# Fitting a helical minibinder to a DUF952 domain-containing protein

The site on this DUF952 domain-containing protein poses a problem of mixed chemistry. Nonpolar side chains lie among charged ones, beside a loop rich in proline, alanine and glycine. A binder has to cover the greasy surface while leaving polar groups with either water or a partner.

Target sequence: MSARIIFHMAPAERWTMWPAHEPYVPAEFAVDGFVHCTEGEELMVRVANALYRGTPGDFVLLVIDVERLTVPVRWERPAGTPLAPLFPHIYGPINPEAIVEVRRIERDVDGAFLL

Starting binder sequence: SEEDFLIRQIAFMYRLSRFYEALKRAVGRERARELVREFVRALRDEFGEEFSDPVEEDLERFFESADERQQ

Predicted complex (target, then binder):
Amino acid sequence: MSARIIFHMAPAERWTMWPAHEPYVPAEFAVDGFVHCTEGEELMVRVANALYRGTPGDFVLLVIDVERLTVPVRWERPAGTPLAPLFPHIYGPINPEAIVEVRRIERDVDGAFLL
Amino acid sequence: SEEDFLIRQIAFMYRLSRFYEALKRAVGRERARELVREFVRALRDEFGEEFSDPVEEDLERFFESADERQQ
């Protein structure tokens, strides 16, 4: 059975300080009501650079097996982007069992992500 | 390219949502919506349609979606 993999970018500091057995929520969850994710490695690289290139600090990539999530996932268009592809949104905290890999992300001297 | 444009639009709308949420906390929902409308209008007037990535006609749906998720 093939795993369906989606990605979430998290500040490394927040992830490292998060209790290992607690479901993870990004800072934005309190406002948005869901976790922003991306499906596909090539698309993830482009999104990372469009959103976070100018943001200082290290990030990790949470590699998530959709079938292990204990909360709903919906593929939705980002607000205000009617021509965009669907993106996975996780409507709840990410249970630790769903995170099958935590990948370090390198950046070049200009801040661009090298995934 | 067409994909590059979409990615820039997605990034812009994401940042716009962060800005809008901060404005709501500072000046309240109605004033925040007006400021975002003024900002989007100014971007379209100053930098043209290619740099003003949010669809102006979709702003009201954007506000409603953002405010419903808050509640």

The 71-residue minibinder meets the site mainly with helix 1, assisted by helix 3. Each trial in this ranked series mutates the working design, meaning the best variant so far, and is compared with it. All structures and outcomes are computed predictions, not measurements.

## Trial 1: R69Y

Binder R69, in helix 3, rests against target D32 and F34. With tyrosine here, the prediction is about level, and the working design keeps arginine. The ring retains the contact with D32 but not F34, suggesting that the positive charge adds little in this arrangement.

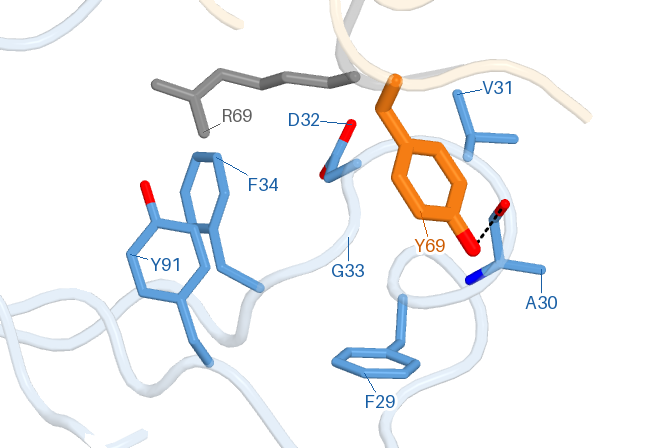
R69Y near target D32 and F34, with the old side chain in gray, the new one in orange and target residues in blue. These views use one predicted model apiece and draw its polar contacts as dashes; the text follows the consensus of the predictions, so the two can differ.

## Trial 2: A22P

Binder A22, in helix 1, has no lasting contact with the target. The proline variant comes out ahead in the prediction and becomes the working design.

P22 makes no steady contact either. Elsewhere, binder S65 meets target A79 and hydrogen-bonds to the G80 backbone, binder R69 bonds to the target's R77 backbone, and binder A11 leaves target L51. Proline tends to bend helices, so it may alter how the whole binder sits.

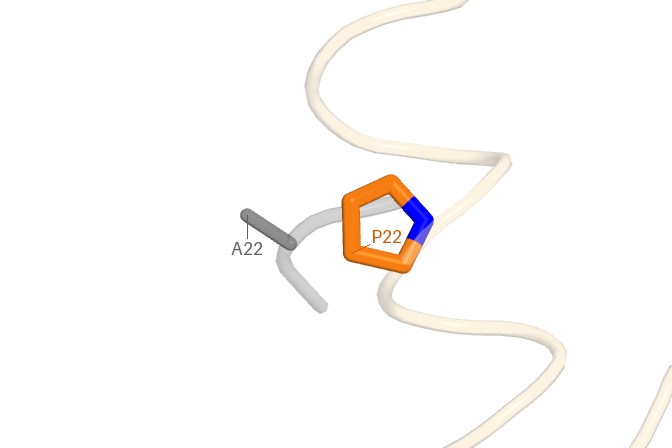
A22P, with no target residue near enough to be drawn.

## Trial 3: E21L

Binder E21, in helix 1, lies against target V31. The modelled interface improves greatly with leucine, which is carried forward.

L21 touches the same valine, and a hydrocarbon probably suits that partner better than a carboxylate, particularly next to the target's acidic D32. Binder D58 and R69 gain contacts with target P82 and Y91, respectively, although some others lapse, including the bond from binder S65 to target G80.

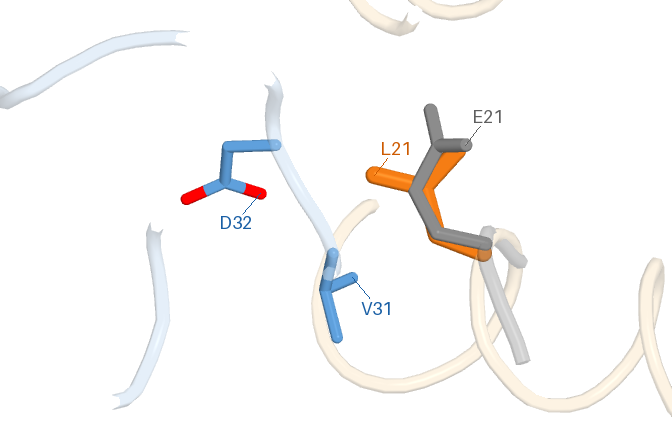
E21L beside target V31 and D32.

## Trial 4: I7V and Y14R

In helix 1, binder I7 touches target R46, while binder Y14 lies against target H36 and L51. The pair of mutations comes out behind in the prediction and is dropped.

V7 touches target R46 and V47, and R14 keeps the tyrosine's neighbours while adding a hydrogen bond to H36. Placing a charge beside leucine may cost more than that bond returns, but the two mutations cannot be judged separately.

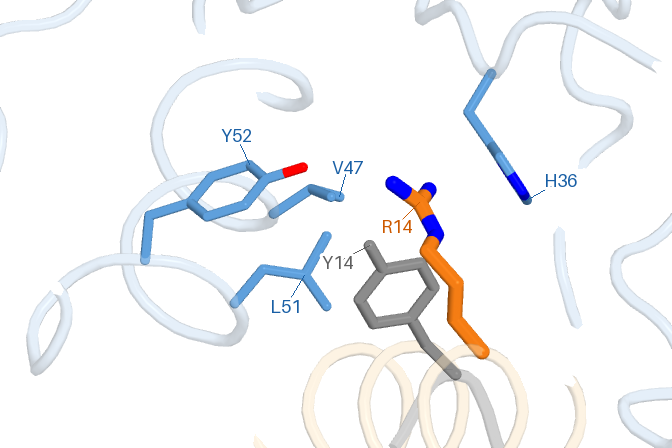
Y14R among target H36, V47, L51 and Y52.

## Trial 5: M13T and R69Y

Binder M13, in helix 1, covers target G80 and T81. Binder R69 by now touches target F34 and Y91, forms a salt bridge with E76 and bonds to the R77 backbone. The modelled interface deteriorates sharply, and neither mutation is kept.

The binder cannot be placed reliably, so there are no new contacts to interpret. Threonine is shorter than methionine and less suited to a helix, and arginine has more to lose than in trial 1. Either change could be responsible.

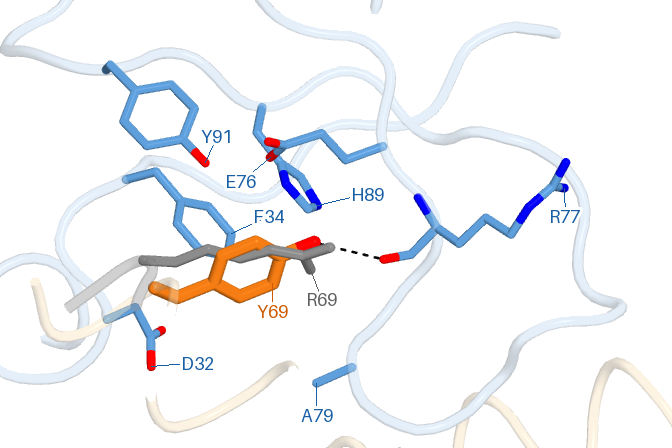
R69Y with target F34, E76, R77 and Y91.

## Trial 6: I10F

Binder I10, in helix 1, nestles among target P78, A84 and F87. Phenylalanine comes out far behind in the prediction, so isoleucine stays.

The ring keeps P78 and F87 and reaches target V47 and L51, but leaves A84. Binder I7 also loses target R46, and binder R69 loses target Y91. Both side chains are nonpolar, which points to shape: the larger ring probably nudges the binder out of position.

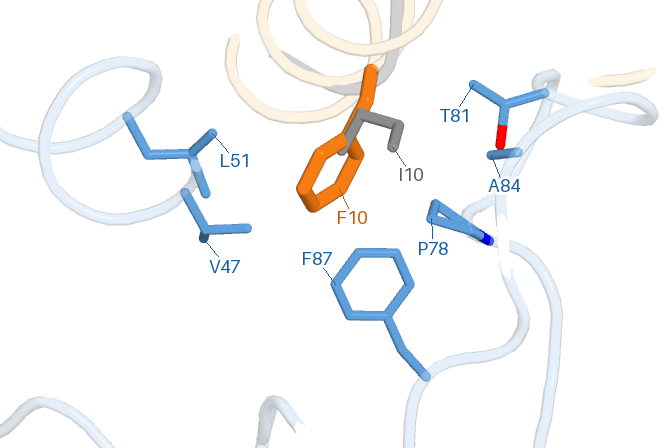
I10F among target V47, L51, P78, A84 and F87.

## Trial 7: Y14Q

Glutamine replaces binder Y14, the ring against target H36 and L51. The result is a large deterioration of the modelled interface, and tyrosine is retained. Q14 touches both of those residues, so the contacts alone do not explain the loss. A flexible, polar amide plausibly covers them less well than a broad aromatic face.

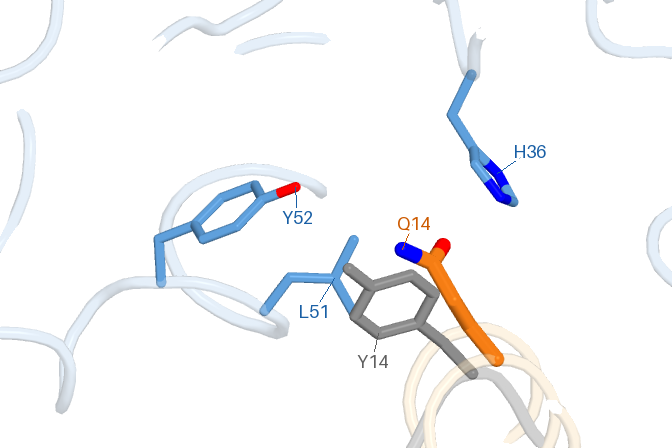
Y14Q beside target H36, L51 and Y52.

## Trial 8: M13F and D58N

Binder M13 lies on target G80 and T81, and binder D58, in helix 3, touches P82 of the same target loop. Together the mutations come out ahead in the prediction, and both enter the working design.

F13 extends its coverage to target A79, and N58 adds target G80. Binder Y14 gains a hydrogen bond to target Y52, and binder P22 now meets target V31. A flat ring may fit well over glycine, and a neutral amide may sit more easily near backbone carbonyls, but the credit cannot be divided.

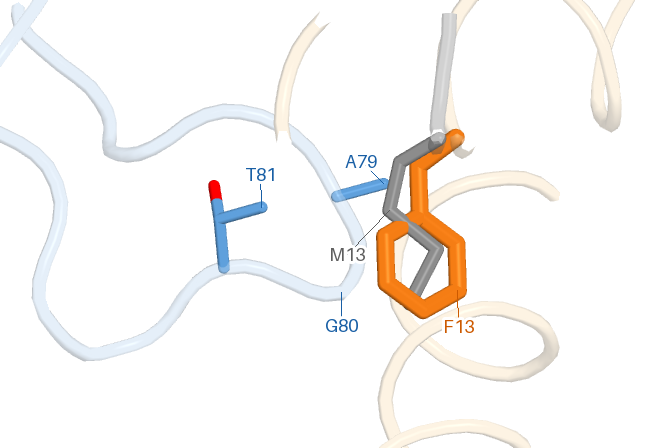
M13F against target A79, G80 and T81.

## Trial 9: R69W

Binder R69 still bonds to target E76 and the R77 backbone while touching F34 and Y91. With tryptophan the modelled interface deteriorates, and the mutation is set aside. W69 rests on target D32, F34, H36 and A79 but makes neither polar interaction. Its new packing apparently fails to replace the salt bridge and hydrogen bond.

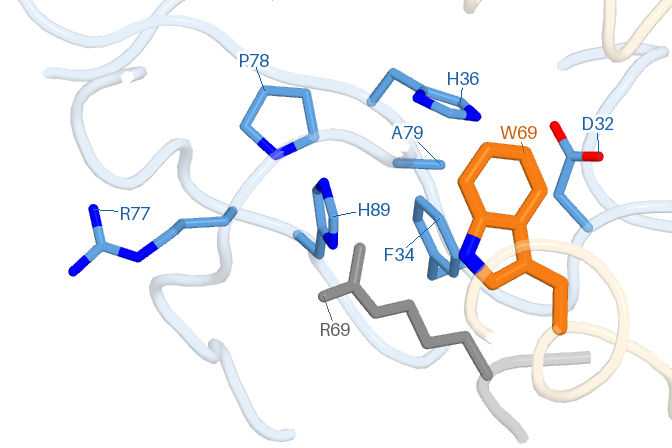
R69W among target D32, F34, H36, R77 and A79.

## Trial 10: N58Y

Binder N58 touches target G80 and P82. Tyrosine comes out behind in the prediction, leaving asparagine in place. Y58 keeps only P82, and binder F13 loses target A79 and T81. The bulkier side chain may disturb how the two helices share this loop.

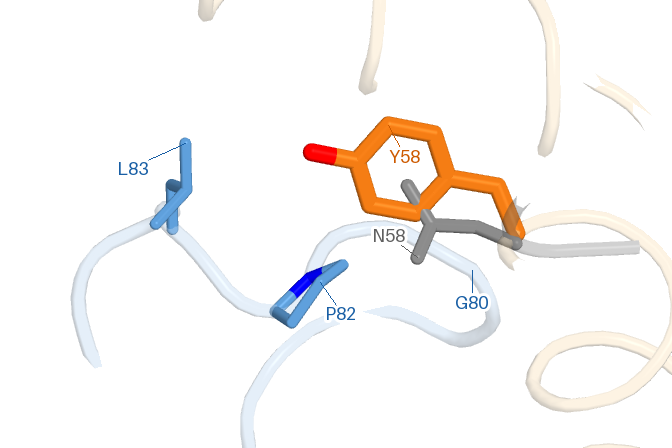
N58Y near target G80, P82 and L83.

## Trial 11: L6V and Y14R

Binder L6, early in helix 1, meets target L83 and A84. Binder Y14 touches target H36 and L51 and bonds to Y52. The double mutation makes the modelled interface deteriorate and is not adopted.

V6 keeps both partners, while R14 exchanges the bond to Y52 for one to H36. Because trial 4 shares Y14R, loss of the ring is the likelier cause, although arginine is not tested alone.

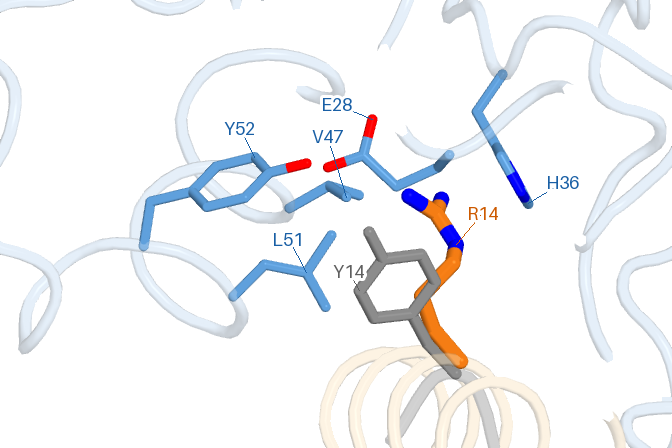
Y14R with target E28, H36, L51 and Y52.

## Trial 12: P22V

Binder P22 sits against target V31. In the prediction, valine comes out behind, so proline remains. V22 touches the same residue, and the contacts offer no clear explanation. Since proline has now outranked both alanine and valine, an effect on backbone shape is a reasonable inference.

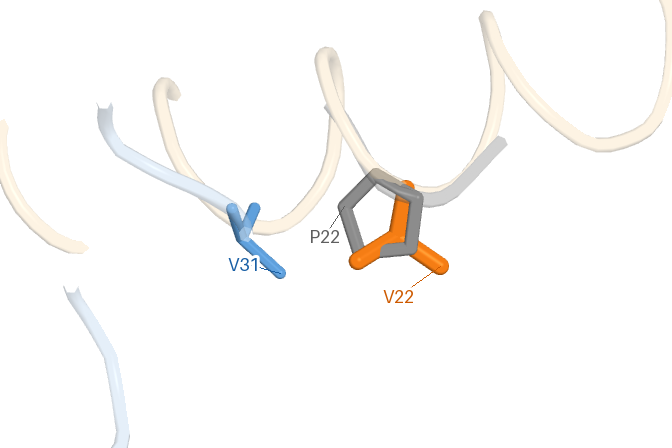
P22V beside target V31.

## Trial 13: D4E, F13M and R15L

Along helix 1, binder D4 forms a salt bridge with target R46, binder F13 covers target A79 through T81, and binder R15 bonds to the target's A50 backbone. This combination comes out behind in the prediction and is discarded.

E4 only grazes R46, M13 misses A79, and L15 leans on target L51 without the backbone bond. Each mutation gives up an interaction, so any of them may contribute.

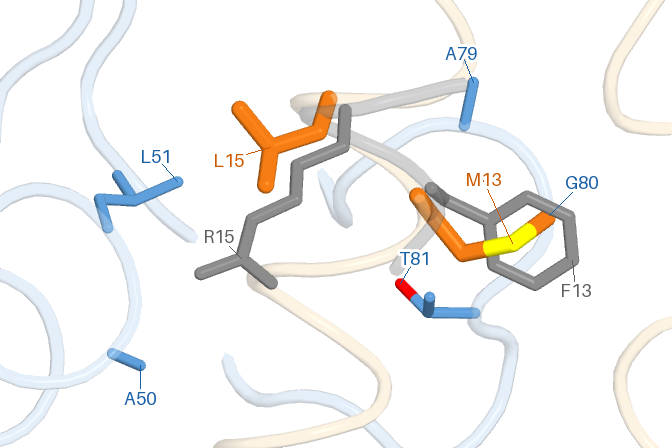
F13M and R15L with target A50, L51, A79, G80 and T81.

## Trial 14: Y14L, R15M and F62Y

Binder Y14 engages target H36, L51 and Y52, binder R15 bonds to target A50, and binder F62, in helix 3, touches target A79. The modelled interface deteriorates severely, and the working design stands.

L14 keeps H36 and L51 but cannot bond to Y52, M15 has no stable contact, and Y62 adds target G80. The losses in helix 1 are the probable cause, in keeping with trial 7, though no mutation is isolated here.

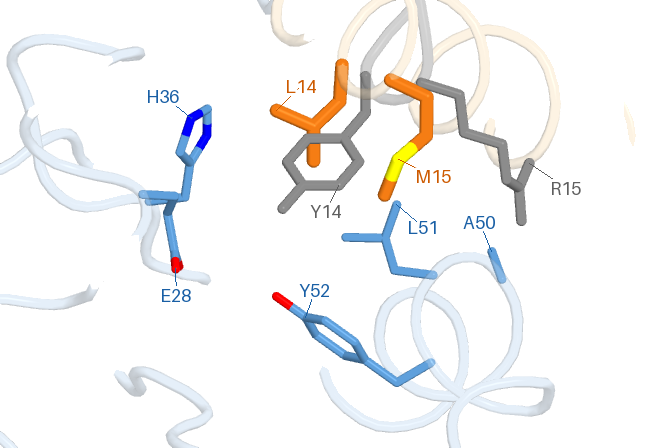
Y14L and R15M near target H36, A50, L51 and Y52.

## Trial 15: E57A

Binder E57, in helix 3, has no regular partner on the target. Alanine leaves the modelled interface essentially unchanged and is not carried forward. A57 finds no partner either, suggesting that this side chain matters little to recognition.

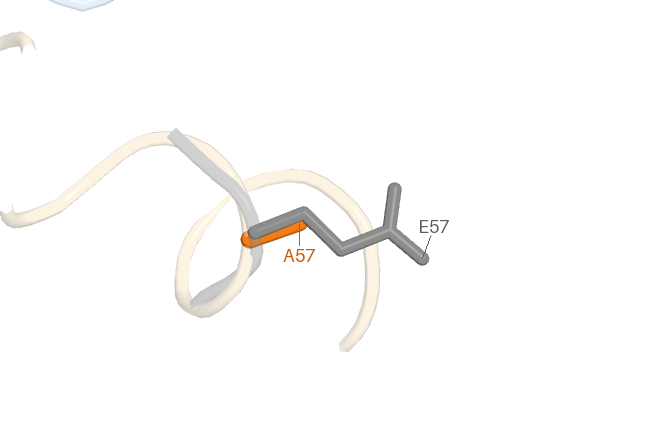
E57A, with no target residue within drawing range.

## Trial 16: A42E, F47L and S65E

Binder A42 and F47, in helix 2, make no persistent target contact, while binder S65, in helix 3, touches target A79. The modelled interface improves, and all three mutations are kept.

E65 holds A79 and hydrogen-bonds to the target's G80 backbone, and binder E68 gains a salt bridge with target R74. Binder F13 loses target A79, and binder Y14 loses its bond to target Y52. The new polar interactions could explain the gain, but E42 and L47, still without steady contacts, may act through the fold.

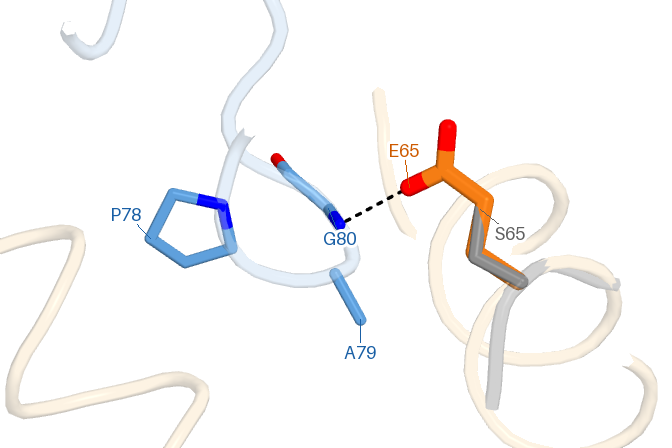
S65E beside target P78, A79 and G80.

## The resulting design

The best design of the series carries M13F, E21L, A22P, A42E, F47L, D58N and S65E. It comes out far ahead of the start in the prediction, with a confidently modelled interface.

Final binder sequence: SEEDFLIRQIAFFYRLSRFYLPLKRAVGRERARELVREFVRELRDELGEEFSDPVEENLERFFEEADERQQ

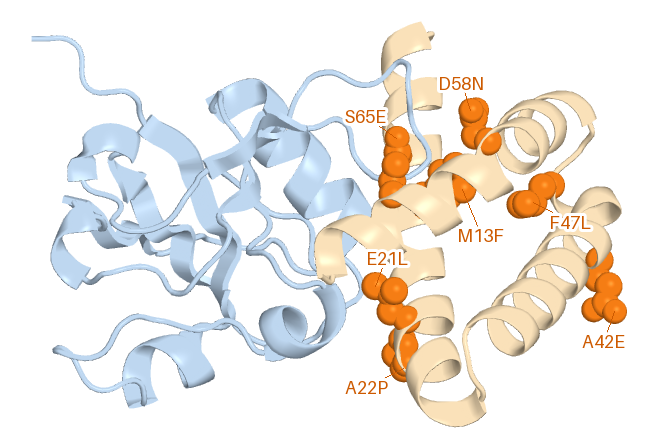
The whole final complex, with the target in pale blue, the binder in pale orange and side chains that differ from the start as orange spheres.

## What this target wants from a binder

In helix 1, the predictions favor closely fitted nonpolar and aromatic side chains: isoleucine at position 10 against target P78, A84 and F87, tyrosine at 14 over target H36 and L51, and leucine at 21 against target V31. They also favor proline at 22, perhaps for its backbone shape. Phenylalanine at 13 and asparagine at 58, both on the target loop around G80, are supported as a pair.

Polar interactions surround this core. The clearest preference is for arginine at 69, once it reaches target E76 and the R77 backbone. The best model also pairs binder D4 with target R46, binder R15 with the target's A50 backbone, and binder E65 with the target's G80 backbone, though their support comes only from combined mutations.

The predictions disfavor the bulky rings tried at positions 10 and 58, an acid at 21, removing the aromatic ring at 14, and trading the established polar bonds at 69 for packing alone.